Q: The target is a DUF309 domain-containing protein from Sulfurimonas: MSEHKKQLDSFIENLKNKNFYDAHEDIELLWFKRRFEDSDEIKLLKGFINASVSFELYKKGKVEASKKVWQTYLKYRELIHKIDSPHLYMYNLIIEEIQSIKEAQDKIG

The starting binder is a nanobody: QLQLVESGGGLVQAGGSMRLSCAASRNIIYYVLGWHRQAPGKQRELVAKIGSRITEYADSVKGRFTISRDNTKNTVYLQMNSLKVEDTAVYYCAAYDLLTDEDYWGQGTQVTVSS

Predicted structure:
Amino acid sequence: MSEHKKQLDSFIENLKNKNFYDAHEDIELLWFKRRFEDSDEIKLLKGFINASVSFELYKKGKVEASKKVWQTYLKYRELIHKIDSPHLYMYNLIIEEIQSIKEAQDKIG
Amino acid sequence: QLQLVESGGGLVQAGGSMRLSCAASRNIIYYVLGWHRQAPGKQRELVAKIGSRITEYADSVKGRFTISRDNTKNTVYLQMNSLKVEDTAVYYCAAYDLLTDEDYWGQGTQVTVSS
């Protein structure tokens, strides 16, 4: 199993367990050394960091900061339509999980 | 506004060790932190960077310098071992905010390595 796939699996698991700080670390491992590449895939990974941080902020009661960071995720999420990657299936699963978490938070208010 | 304050610099003999500290004015949990240095007449250069668990070092300091962070104390450290005269520079603490993409810099601390 590639290191890339291992970190994406861990990210999904941490999201499901509401371990949002750990989730952001999983993607940081993929993003950090490649952060200067002109790559839509790397920018999408930055977006996943923003989503997990948004959820952690919400969990800690920092609702306005959470909303600002969520908007940043939404901008990066749109890059999914431009990406050609062997990991595209996993990215779509991640986007679905992030959306599910967001919808659950919005229902509670 | 994040404020960064370096300390721990000074004079040290070649082969010696020194630890720099950088205190942040607020929580650093979502920052990428680092140290840069600028020798007289030269451009500022990256020394080390640290994310939440990942580090990156300039080739010239690998194996001799170690960056670390303590999020509970809002502090980042640079442990410098086997110091060389070439390490003489002003060392700057830097922080990159993952949330806003903004950069912050400290005022610098002088490190002088004598032969």
């Amino acid at each position: 199993m590639s290191e890339h796939k291992k970190q994406l699996d861990s990210f999904i698991e941490n999201l499901k367990n509401k371990n949002f700080y750990d989730a952001h670390e999983d993607i940081e491992l993929l993003w950090f050394k490649r952060r200067f590449e002109d790559s839509d895939e790397i920018k999408l990974l930055k977006g996943f960091i923003n989503a997990s941080v948004s959820f952690e902020l919400y969990k800690k009661g920092k609702v306005e900061a959470s909303k600002k960071v969520w908007q940043t995720y939404l901008k990066y999420r749109e890059l999914i339509h431009k990406i050609d990657s062997p990991h595209l299936y996993m990215y779509n699963l991640i986007i679905e999980e992030i959306q599910s978490i967001k919808e659950a938070q919005d229902k509670i208010g | 506004q994040l404020q960064l304050v370096e300390s721990g610099g000074g004079l040290v003999q070649a082969g010696g060790s020194m630890r720099l500290s950088c205190a942040a004015s607020r929580n650093i949990i979502y920052y990428v932190l680092g140290w840069h240095r600028q020798a007289p007449g030269k451009q500022r250069e990256l020394v080390a960077k640290i994310g939440s668990r990942i580090t990156e070092y300039a080739d010239s300091v690998k194996g001799r310098f170690t960056i670390s962070r303590d999020n509970t104390k809002n502090t980042v450290y640079l442990q410098m071992n086997s110091l060389k005269v070439e390490d003489t520079a002003v060392y700057y603490c830097a922080a990159y905010d993952l949330l806003t993409d903004e950069d912050y810099w400290g005022q610098g601390t002088q490190v002088t390595v004598s032969s």

Where do they meet?

A: On a mostly helical face of the target. All structures and shifts in binding here come from computation, not measurement. Numbering is sequential along each chain, with no antibody scheme.

The binder's CDR1 loop rests on target Tyr21, Phe32 and Val53. CDR2 covers target Leu29 and Phe32 and makes polar contacts with Glu25, Glu28 and Arg35. CDR3 reaches target Trp31, Lys46, Val53 and Val69. Each trial is compared with the reference, the best design so far.

Q: What does G51K+R53V+I54H do in CDR2?

A: Predicted affinity falls sharply. In the reference, binder Gly51 grazes target Glu28 and Phe32, binder Arg53 forms a salt bridge with target Glu25, and binder Ile54 lies against target Leu29 and Phe32. The variant cannot be placed reliably, so crowding and a lost charge pair are only possible causes.

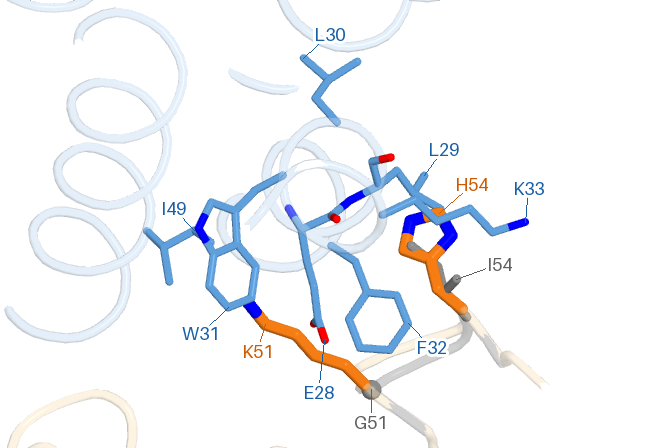
I54H and G51K are overlaid on the reference pose near target Glu28, Leu29 and Phe32, with old side chains gray, new ones orange and target residues blue. Dashes in these pictures mark polar contacts in a single prediction; the text follows the consensus of the predictions, so the two can differ.

Q: And S52P, in the same loop?

A: It is predicted to impair binding. Binder Ser52 touches target Glu25 and hydrogen-bonds to target Glu28, partly through backbone. No dependable pose emerges, but proline lacks both a hydroxyl and an amide hydrogen, so it probably cannot keep that bonding.

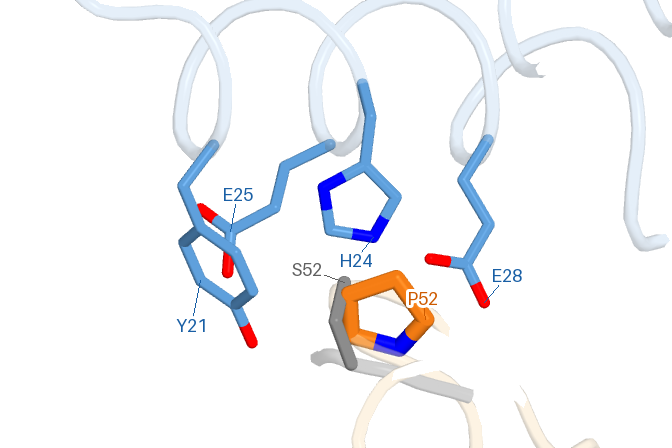
S52P is overlaid on the reference pose beside target Glu25 and Glu28.

Q: What about shortening a CDR2 acid with E56D?

A: Computed binding stays about level. Binder Glu56 pairs with target Arg35, whereas Asp56 pairs with target Lys33 and touches Leu29. Binder Leu46 and Lys49 also gain contacts. One salt bridge seems to replace another, and the change is not kept.

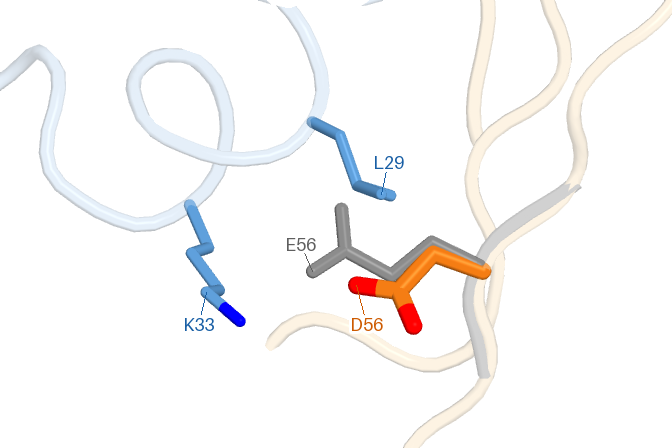
E56D is shown with target Leu29 and Lys33.

Q: How does G51E fare?

A: Predicted affinity falls, and the pose is uncertain. Binder Gly51 sits near target Glu28 and Phe32, where there may be little room for a side chain, particularly one bringing another negative charge.

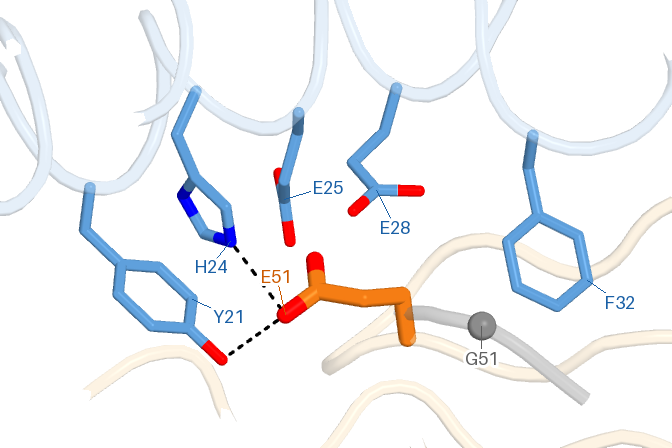
G51E appears near target Glu25, Glu28 and Phe32.

Q: What happens with I29R in CDR1?

A: Predicted affinity is essentially unchanged. Like isoleucine, binder Arg29 leans on target Tyr21. It adds a salt bridge to target Glu56 but also approaches target Lys60, so attraction and repulsion may cancel. Binder Ser52 gains a hydrogen bond to target Glu25, yet the reference stands.

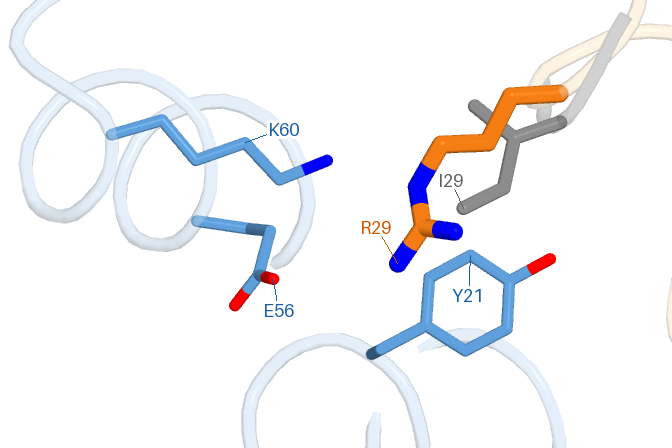
I29R is shown with target Tyr21, Glu56 and Lys60.

Q: And Y30H+I50V+L98Q, one change in each loop?

A: Computed binding goes down steeply, leaving no trustworthy pose. In the reference, binder Tyr30 contacts target Tyr21 and Val53, while binder Ile50 only brushes target Phe32. Binder Leu98 lies on target Trp31 and has a backbone hydrogen bond to target Lys46. More polar side chains may suit these hydrophobic contacts poorly, though no change is isolated.

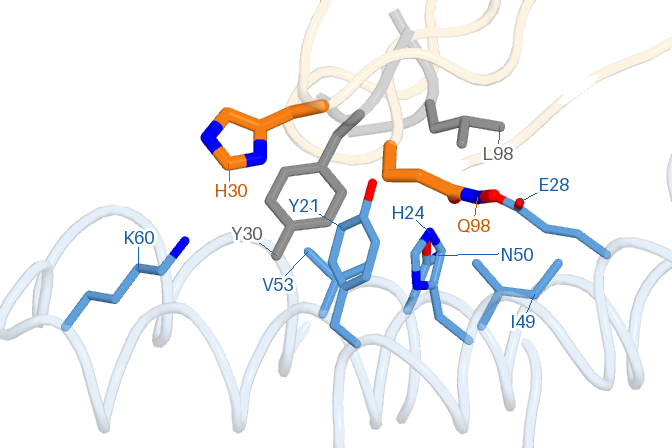
L98Q and Y30H appear with target Tyr21, Ile49, Asn50 and Val53.

Q: What comes of I50D+G51E+L98N?

A: It is predicted to diminish binding greatly. The new contacts are unknown, but two added acids near target Glu28 could be repelled, and asparagine is probably a poor substitute for binder Leu98 against target Trp31.

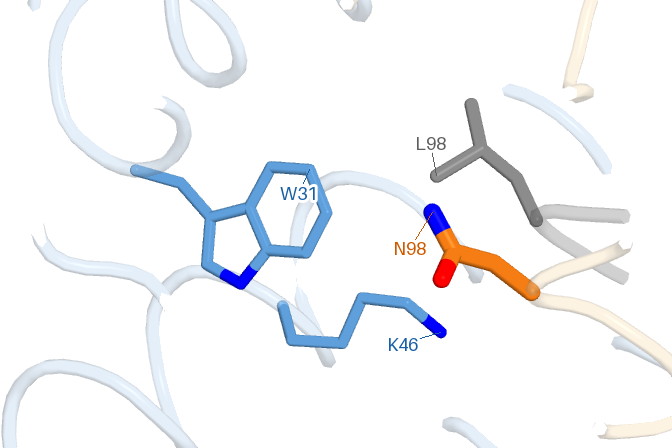
L98N is overlaid on the reference pose by target Trp31 and Lys46.

Q: How about Y30R+K49Y+G51H?

A: Predicted affinity falls. Replacing binder Lys49, in CDR2, removes a positive charge close to target Arg35, but the binder also loses the Tyr30 ring and gains bulk at Gly51. Without a reliable pose, these effects cannot be separated.

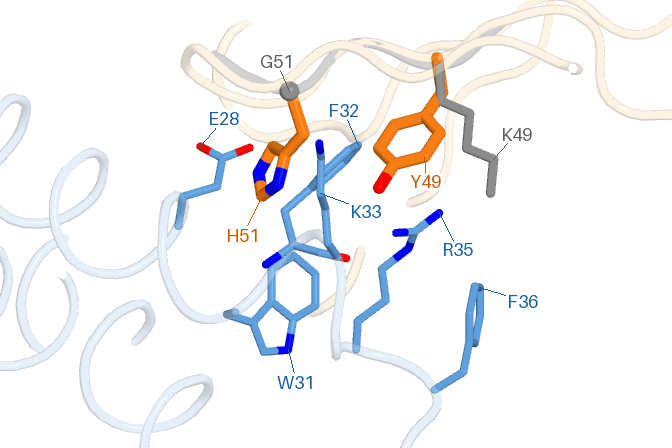
K49Y and G51H are overlaid on the reference pose near target Glu28, Phe32 and Arg35.

Q: What does Y30M do alone?

A: Computed binding goes down. The variant's placement is unclear, but flexible methionine may cover target Tyr21 and Val53 less well than a flat aromatic ring does.

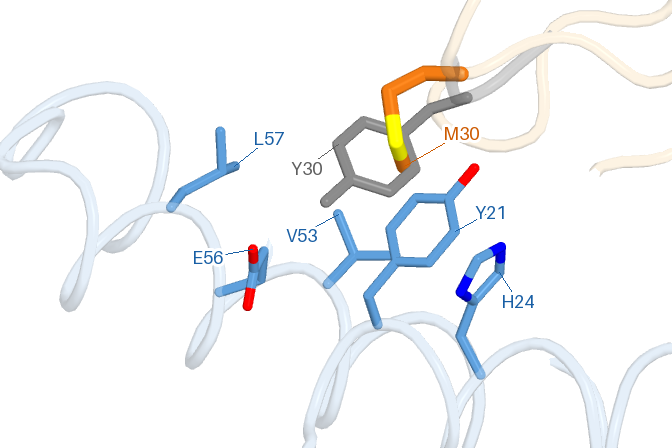
Y30M is shown with target Tyr21, His24 and Val53.

Q: And V32I, also in CDR1?

A: This change is predicted to improve binding. Binder Val32 rests on target Phe32, and Ile32 keeps that contact while reaching target Trp31. The extra carbon plausibly fills space beside the two rings. This design becomes the reference.

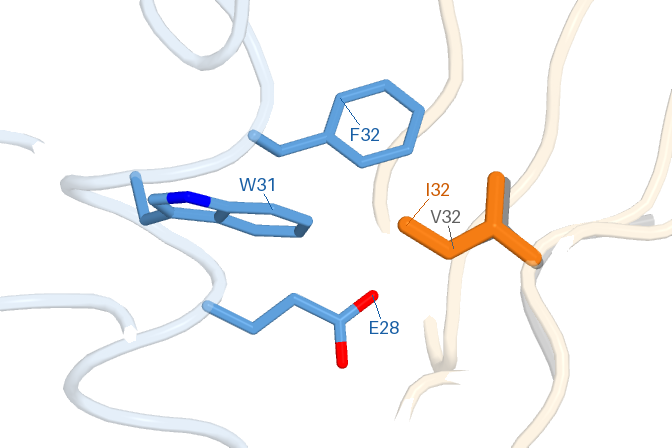
V32I appears beside target Glu28, Trp31 and Phe32.

Q: With Ile32 in place, what does S52T do?

A: It is predicted to diminish binding. In this reference, binder Ser52 hydrogen-bonds to target Tyr21 and Glu25, with a backbone bond to target Glu28. Thr52 keeps the backbone bond and adds another to Glu28, but loses the other two. Its methyl group may steer the hydroxyl into a less useful position.

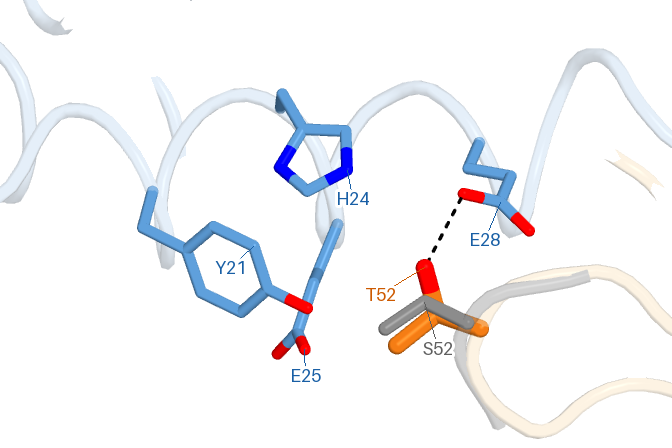
S52T is shown with target Tyr21, Glu25 and Glu28.

Q: What about L33M+I54V+E56D?

A: Computed binding goes down. Binder position 33, in CDR1, makes no lasting contact either way. Binder Val54 touches target Glu25 and Leu29, where Ile54 reaches Leu29, Phe32 and Lys33, and the binder's shortened acid switches from target Arg35 to Lys33. The nanobody shifts, gaining contacts around target Phe32 but pulling its Ile29 and Tyr30 off the target, which may explain the loss.

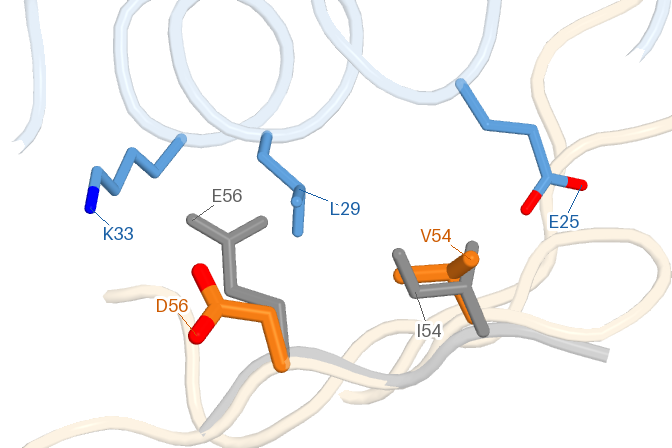
I54V and E56D appear with target Glu25, Leu29 and Lys33.

Q: How does the trial of I50L+T55F+D101I turn out?

A: Predicted affinity falls a long way, and no pose is convincing. Binder Ile50 and Thr55, in CDR2, only skim the target, but Asp101 in CDR3 forms a salt bridge with target Lys46 and a hydrogen bond with target Tyr76. Isoleucine's side chain can do neither, although the other changes may contribute too.

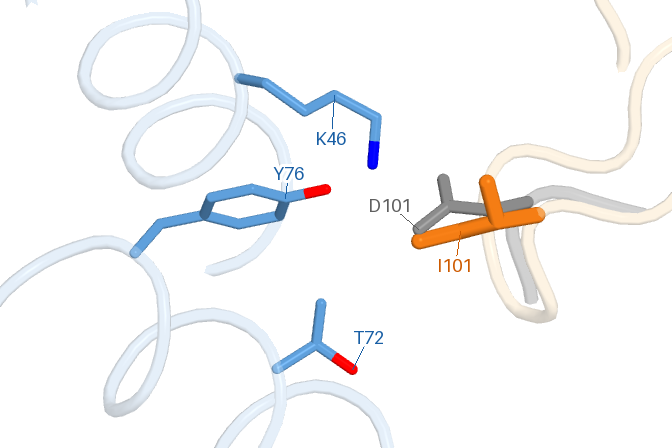
D101I is overlaid on the reference pose near target Lys46, Thr72 and Tyr76.

Q: And R53N?

A: That is predicted to impair binding. Binder Arg53 lies along target Glu25 and pairs with its charge, whereas the shorter, neutral Asn53 hardly reaches it. The lost salt bridge is the likely cost, despite a new contact between binder Ile32 and target Glu28.

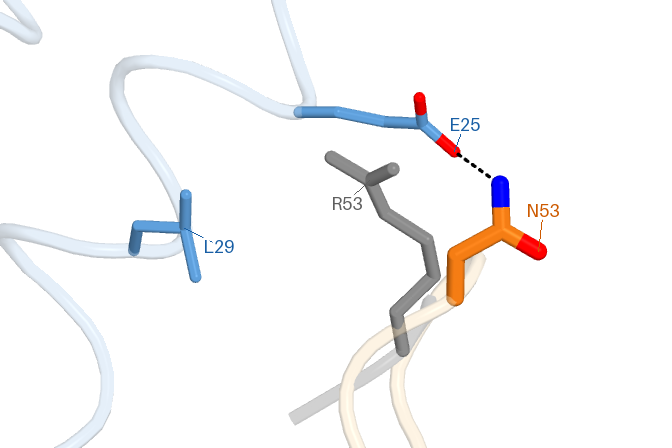
R53N is shown beside target Glu25 and Leu29.

Q: What follows from Y30I+I32P+I54S?

A: Computed binding goes down. Binder Ile30 keeps target Val53 but loses Tyr21, binder Pro32 trades target Trp31 for Glu28, and binder Ser54 merely grazes target Glu25. The pose moves, gaining framework contacts but costing binder Ser52 its backbone bond to target Glu28. Reduced hydrophobic coverage by the loops may be responsible.

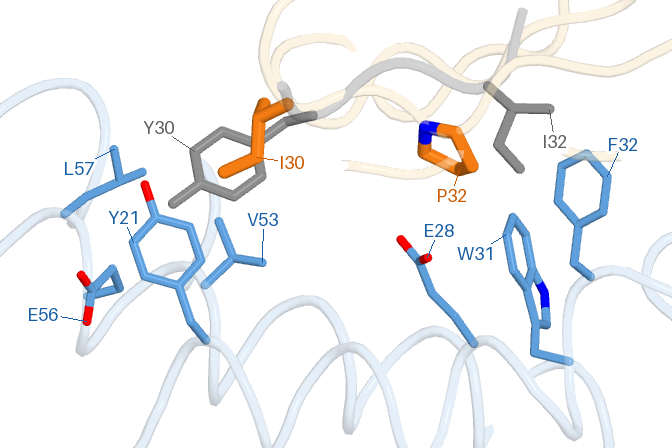
I32P and Y30I appear with target Tyr21, Trp31, Phe32 and Val53.

Q: What about K49Y+I54V+D97S?

A: It is predicted to boost binding greatly, and all three changes are carried forward. Binder Lys49 rests on target Phe32 in the reference, while Tyr49 only brushes Phe32 and Arg35. Binder Val54 keeps target Leu29 and Phe32 but loses Lys33, and binder position 97, in CDR3, has no steady contact before or after. Binder Ile32 now also reaches target Arg35.

These contacts do not explain so large a gain. Removing charge at binder positions 49 and 97 might ease burial or alter loop shape, but no single change can take the credit.

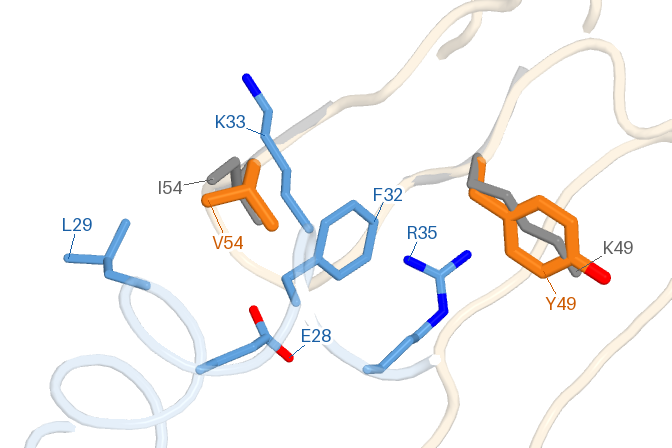
I54V and K49Y are shown with target Leu29, Phe32 and Arg35.

Q: Which design is best overall?

A: The one carrying V32I+K49Y+I54V+D97S, with a confidently modelled interface and predicted affinity far above the start: QLQLVESGGGLVQAGGSMRLSCAASRNIIYYILGWHRQAPGKQRELVAYIGSRVTEYADSVKGRFTISRDNTKNTVYLQMNSLKVEDTAVYYCAAYSLLTDEDYWGQGTQVTVSS

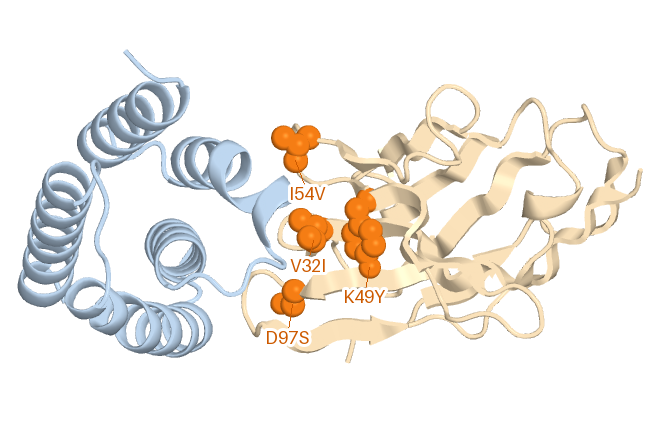
The whole final complex has the target in pale blue and the binder in pale orange, with side chains that differ from the start as orange spheres.

Q: So what does this target want from a binder?

A: The predictions favor hydrophobic coverage with specific polar partners around it. On the binder, that means tyrosine at 30 against target Tyr21 and Val53, isoleucine at 32 against target Trp31 and Phe32, and a branched nonpolar residue at 54 over target Leu29 and Phe32. Binder Tyr96 and Leu98 cover target Trp31, and binder Leu99 covers target Val53 and Val69, though none is tested alone.

For the polar contacts, they favor keeping binder Ser52 by target Glu25 and Glu28, binder Arg53 paired with target Glu25, an acid at binder position 56 for target Arg35 or Lys33, and binder Asp101 by target Lys46 and Tyr76. Binder Tyr49, Val54 and Ser97 are favored as a set, since the first two also occur in losing combinations.

They disfavor bulk at binder Gly51, proline or threonine at 52, and combinations that make position 98 polar or pull CDR1 away from target Tyr21.